User: A tyrosine sits among the strands of this site, on an auto-transporter adhesin head GIN domain-containing protein from unclassified Chloroflexota.

Target: MNTRTRILSGWLGLSLLLGMWGPAAAAAGAGKITCDGNGTLVFTGNFVEMSLSSKAGAVVHTKPSKGTLTFSSSSGFVKYTSGDTTLYIGNGSATAKNVKGIKLTLTGAAAHLEASGIGRLAVRGVGACALTNGKTVTWKESKDTTVDVTTP

Starting nanobody: QVQLQESGGGLVQAGGSLRLSCTASGRISGIKVMGWFRQAPGKDREFVAAIIWEIDFTDNAGSVKGRFTISRDNAKNTVYLQMNSLKPEDTAVYYCAANVNYIPNKPEAYDYWGQGTQVTVSS

Folding the sequences together gives this model.
């Protein structure tokens, strides 16, 4: 919190009239989510921290505006790049810190994601996600289930 | 268990266009990749293009990049290969193929193959 936000706090209802500078978005913090399942999850947004793994699967991600992902595999993986997207195939894991502006798709068996950040997650398949606020999201095979990853 | 049916081949003049189609039927729920390969007389089968069904990832061989576009219609279980700016060197039998392992560009990774459709590009 800083002096600028104190000065601006009384105008939240008026920010539309003044061209949308609002209080600093620092009020919305990073959420945490853990997902396990067989199927597909898609995250769009920013990671503060992330780890993922899967078996017999793939990860596709866009080039983030900031940061990089670190991939590792005990049995090797195959990497392909096409345009702005990168594909990794195989049994393995990835970690990241401070990655911004990414769309990431993880698919496979025993898919696992632990993430903190601000974004939107869509899941499909058989599995569940748990948020730090105690909310649980059960995946559906027939359609995507979407959840915002942020503080409530 | 999976049947693949190609269509759309034929004779075309250089610089022309064709669109190939491949429809999958049978036990298709396990398919991860669909792609196109081609084989000219006396040559090995070579990768042309592939799409990963669940992830919206596509890849093209360098020789066709910018000229060929792979796409899909999930409702019809169909992939398409739009071939533009065709050259005599594109003359080959084109095969639709599918696999269950996410590998897009290696023919030995593909489990199911169509019968092929002839594309002939005249100079």
């Amino acid at each position: 919190m800083n002096t600028r936000t104190r000065i601006l706090s009384g105008w939240l209802g008026l920010s539309l009239l003044l061209g949308m500078w609002g209080p600093a978005a620092a009020a919305a913090g990073a959420g945490k989510i853990t997902c396990d399942g067989n199927g597909t999850l898609v995250f769009t947004g920013n990671f503060v921290e992330m780890s993922l793994s899967s078996k017999a699967g793939a990860v596709v991600h866009t080039k983030p505006s900031k940061g990089t992902l670190t991939f590792s595999s005990s049995s090797g993986f195959v990497k392909y790049t096409s345009g702005d997207t990168t594909l990794y195939i195989g049994n393995g894991s990835a970690t990241a810190k401070n990655v911004k502006g990414i769309k990431l798709t993880l698919t496979g068996a025993a898919a696992h994601l632990e993430a903190s950040g601000i974004g939107r997650l869509a899941v499909r398949g058989v599995g569940a996600c748990a948020l730090t606020n105690g909310k649980t999201v059960t995946w559906k095979e027939s359609k995507d289930t979407t959840v915002d990853v942020t503080t409530p | 268990q999976v049947q693949l049916q190609e269509s759309g081949g034929g004779l075309v003049q250089a610089g022309g266009s064709l669109r190939l189609s491949c429809t999958a039927s049978g036990r298709i729920s396990g398919i991860k990749v669909m792609g196109w390969f081609r084989q000219a007389p006396g040559k090995d089968r070579e990768f042309v293009a592939a799409i990963i069904w669940e992830i919206d990832f596509t890849d093209n061989a360098g020789s066709v990049k910018g000229r060929f576009t792979i796409s899909r219609d999930n409702a019809k279980n169909t992939v398409y290969l739009q071939m533009n700016s065709l050259k005599p060197e594109d003359t080959a039998v084109y095969y639709c193929a599918a696999n269950v392992n996410y590998i897009p560009n290696k023919p030995e990774a593909y489990d199911y193959w169509g019968q092929g459709t002839q594309v002939t590009v005249s100079s």

How do they meet?

Advisor: All structures and binding effects here come from computation, not experiment. Numbering runs sequentially along each chain.

In the binder's CDR2 loop, Phe57 lies against that tyrosine, Tyr80, and target Val60, Ser82 and Leu87. Binder Ile52 and Ile55 pack nearby, while Glu54 and Thr58 make hydrogen bonds. In CDR3, Tyr102 covers target Gly57, Ala58, Ile89 and Thr107, and Pro104 meets Tyr80.

User: What do binder mutations I55R and P104V do?

Advisor: Predicted binding is weaker. Ile55 touches target Val60 and Thr105, and Pro104 touches Tyr80, but the mutant cannot be placed reliably. Arginine may suit that uncharged patch poorly, though either mutation could be responsible.

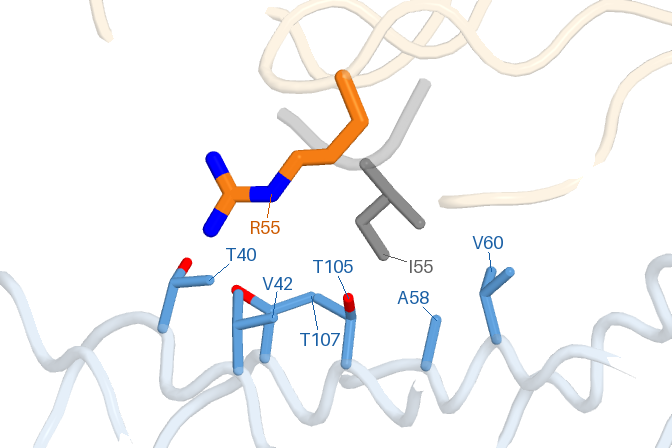
I55R overlaid on the starting pose, with the old side chain gray, the new one orange and target residues, including Val60 and Thr105, blue. These views use one predicted model apiece and draw its polar contacts as dashes; the text follows the consensus of the predictions, so the two can differ.

User: And Y102F with P104R?

Advisor: The modelled interface deteriorates, so the starting sequence remains the working design. No dependable pose shows what becomes of the packing on target Ile89 and Tyr80. Losing proline's rigidity might unsettle CDR3.

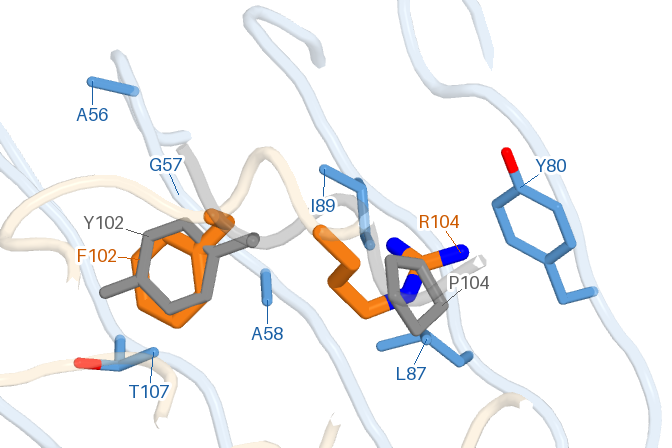
Y102F and P104R beside target Ala58, Tyr80 and Ile89.

User: What about I55L with N105D?

Advisor: Predicted binding is stronger, and this becomes the working design. Leu55 keeps target Val60 and Thr105 and adds Thr107. Asp105 packs against target Tyr80 and hydrogen-bonds to it, where asparagine only grazes it. Binder Phe57 also gains target Thr85. Leucine's different branching and aspartate's ability to accept a hydrogen bond could both help.

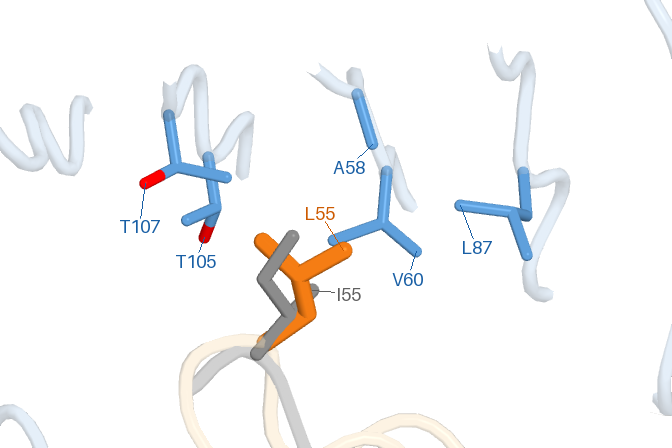
I55L among target Val60, Thr105 and Thr107.

User: How does F57V with I103Y fare?

Advisor: The modelled interface deteriorates sharply, leaving the pose uncertain. Phe57 spans five target residues, which valine is probably too small to cover. Ile103 only skims target Tyr80 and Ile89, but a bulky tyrosine there could also interfere.

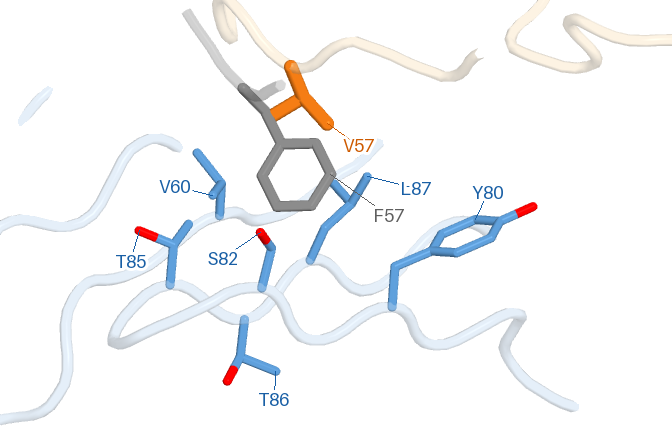
F57V near target Val60, Tyr80 and Leu87.

User: D59G with P104E?

Advisor: Predicted binding is much weaker, with no reliable placement. Asp59 hardly reaches target Tyr80 and Ser82, whereas Pro104 rests on Tyr80. Glycine may loosen the backbone, and glutamate may be a poor partner for the ring.

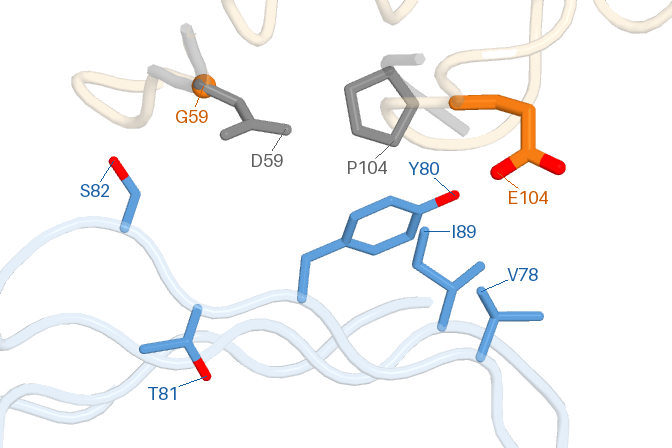
P104E and D59G overlaid on the earlier pose, near target Tyr80 and Ser82.

User: F57I with P104A?

Advisor: Expected binding is far weaker, and the mutant's contacts are unresolved. Both original rings lean on target Tyr80. Their replacements are also nonpolar, suggesting that size and shape matter beyond hydrophobicity.

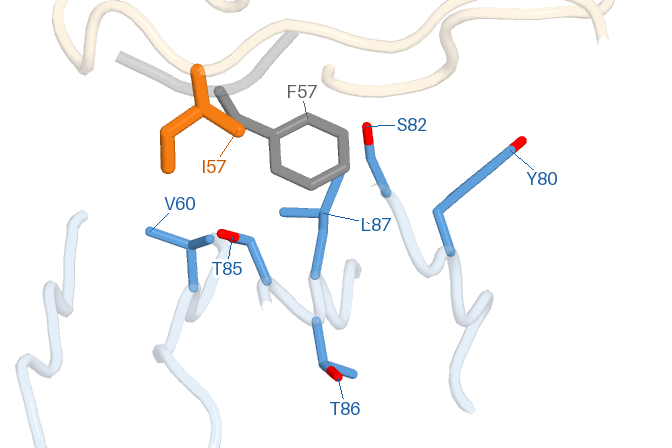
F57I overlaid on the earlier pose, by target Val60, Tyr80 and Leu87.

User: What happens with Y102F and D105N?

Advisor: Predicted binding is essentially unchanged, and the working design stays. Phe102 keeps all of tyrosine's packing partners, so the hydroxyl looks dispensable. Asn105 gives up the hydrogen bond to target Tyr80, with no evident net cost in this pairing.

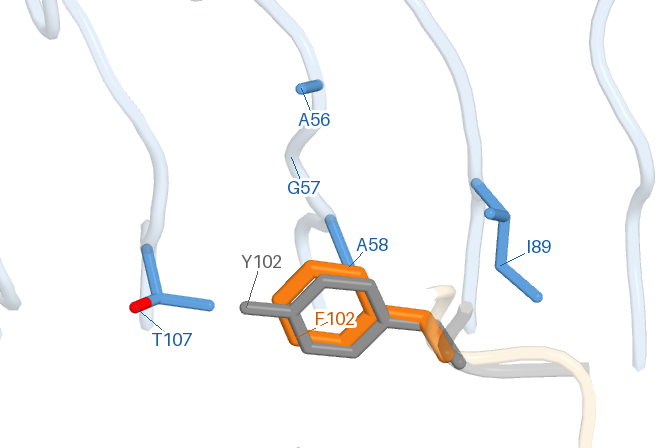
Y102F against target Gly57, Ala58, Ile89 and Thr107.

User: And I52H with T58V?

Advisor: The modelled interface improves, and both mutations carry forward. His52 has less contact with target Leu87 than isoleucine does. Val58 retains the hydrogen bond to target Ser82, which uses the backbone. Neither explains the gain directly, but binder Phe57 now also reaches target Thr81 and Thr86, so the loop may settle more closely.

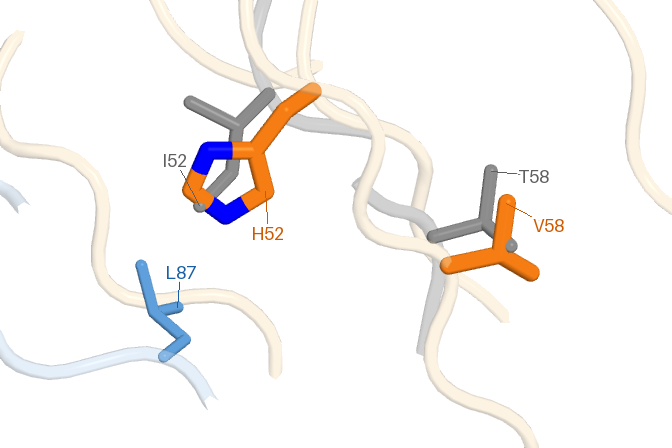
T58V and I52H with target Leu87.

User: What about E54D with D59Y?

Advisor: Predicted binding is stronger, making this the working design. Tyr59 packs against target Tyr80, which aspartate only brushes. Glu54 by now has just marginal contact with target Thr40 and Thr107, and Asp54 has no lasting contact. The added aromatic packing is a plausible cause, though the mutations are not separated.

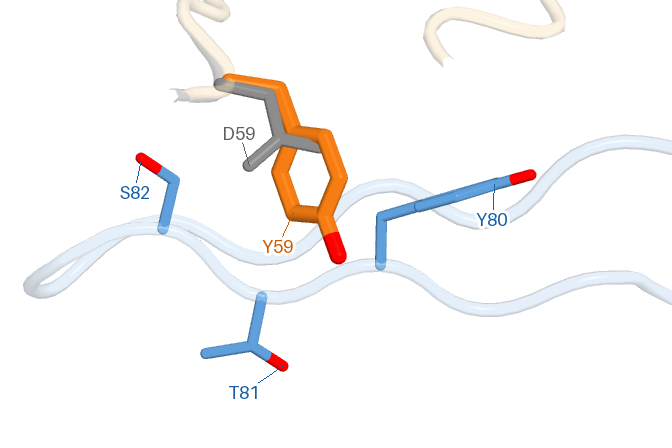
D59Y beside target Tyr80, Thr81 and Ser82.

User: F57N with Y59V?

Advisor: The modelled interface deteriorates greatly. Of phenylalanine's broad footprint, Asn57 retains only target Val60. Val59 loses target Tyr80, and binder Val58 loses its backbone bond to Ser82. The two rings together probably hold this stretch against the target's strands.

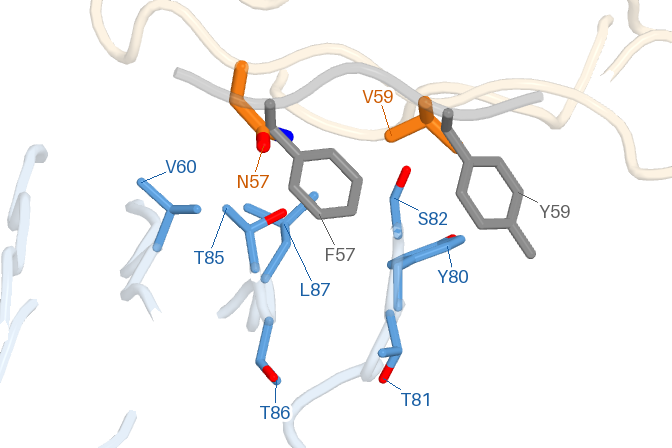
F57N and Y59V near target Val60, Tyr80, Ser82 and Leu87.

User: How about D56K with P104D?

Advisor: Binding is predicted to be much weaker, and no trustworthy pose emerges. Asp56 forms a salt bridge with target Lys103, which a lysine would likely repel. Exchanging Pro104 for a charged residue beside target Tyr80 may also hurt.

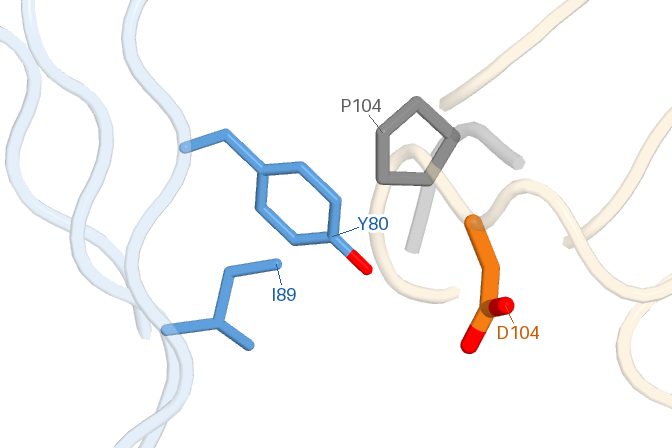
P104D overlaid on the earlier pose, by target Tyr80 and Ile89.

User: Y59R with D105N?

Advisor: Computed binding is far weaker. Arg59 still lies against target Tyr80, but Asn105 loses its hydrogen bond there, and binder Leu55 loses target Thr107. Since D105N is tolerated alongside Y102F, arginine may be a poor substitute for the ring, although the surrounding sequence differs.

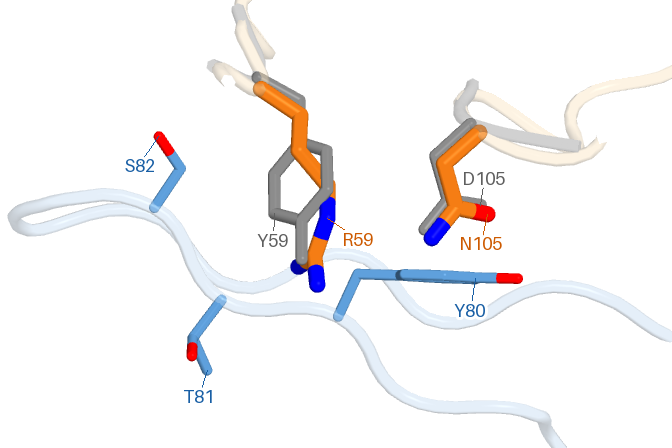
Y59R and D105N around target Tyr80.

User: And Y59D with D105N?

Advisor: The modelled interface deteriorates markedly. Both positions return to their starting residues: Asp59 merely grazes target Ser82, and Asn105 scarcely meets Tyr80. Giving up two partners of that tyrosine at once probably accounts for the loss.

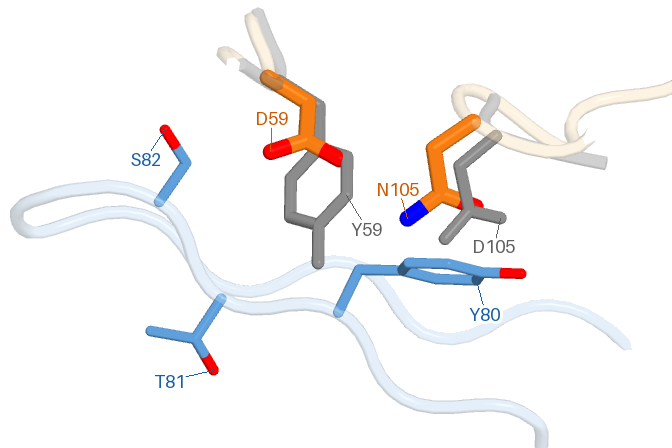
Y59D and D105N near target Tyr80 and Ser82.

User: L55E with F57V?

Advisor: Predicted binding is much weaker, with no credible pose. Leu55 and Phe57 both cover target Val60, so adding a charge and removing a ring may each disrupt that nonpolar packing.

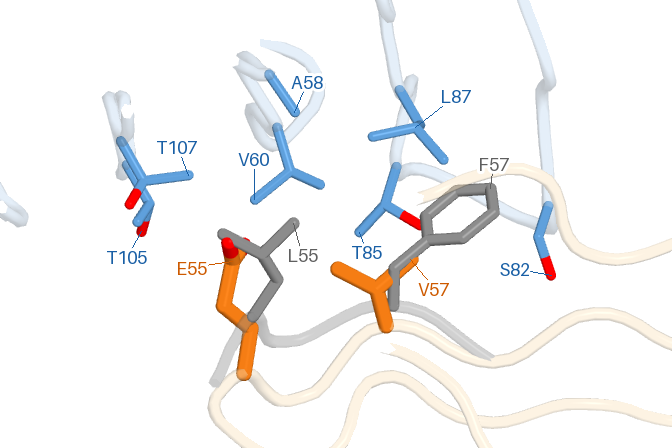
F57V and L55E overlaid on the earlier pose, near target Val60, Leu87 and Thr105.

User: D56P with Y102N?

Advisor: The modelled interface deteriorates severely, and the mutant's placement is unclear. Proline cannot replace the salt bridge to target Lys103, and asparagine is probably too small and polar for the patch around target Ala58 and Ile89.

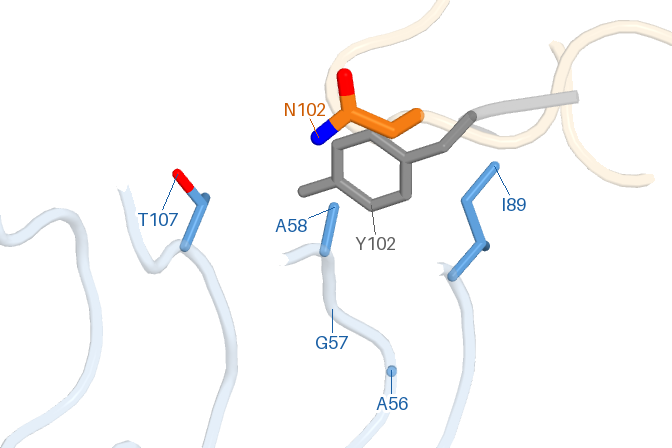
Y102N by target Gly57, Ala58, Ile89 and Thr107.

User: Which design comes out best overall?

Advisor: The one carrying I52H, E54D, I55L, T58V, D59Y and N105D. Its predicted binding is far stronger than the starting nanobody's, with moderate confidence in the modelled interface.

Final sequence: QVQLQESGGGLVQAGGSLRLSCTASGRISGIKVMGWFRQAPGKDREFVAAIHWDLDFVYNAGSVKGRFTISRDNAKNTVYLQMNSLKPEDTAVYYCAANVNYIPDKPEAYDYWGQGTQVTVSS

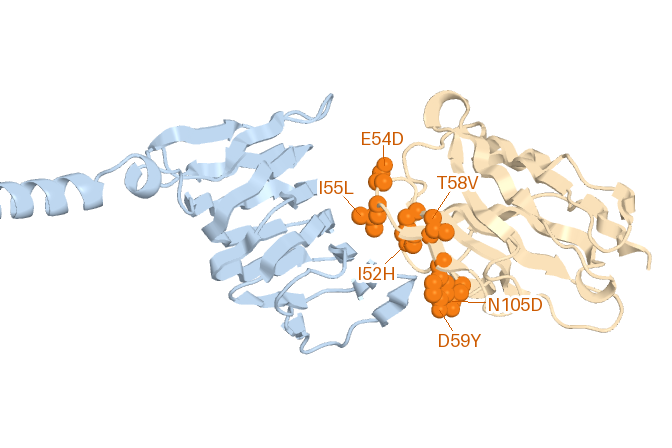
The final complex, with the target pale blue, the binder pale orange and side chains that differ from the start as orange spheres.

User: What does this target want from a binder?

Advisor: The predictions favor surrounding target Tyr80 with binder Phe57, Tyr59 and Pro104, plus a hydrogen bond from Asp105 that seems less essential. Phe57 has the widest footprint, extending to target Val60 and Leu87. They also favor leucine at binder position 55, aspartate at 56 facing target Lys103, a backbone bond from 58 to target Ser82, and tyrosine or phenylalanine at 102.

Because the mutations come in pairs, individual roles are inferred. Still, the predictions argue against replacing the rings at binder positions 57, 59 and 102 with nonaromatic side chains, removing Pro104 or Asp56, or putting a charge at 55.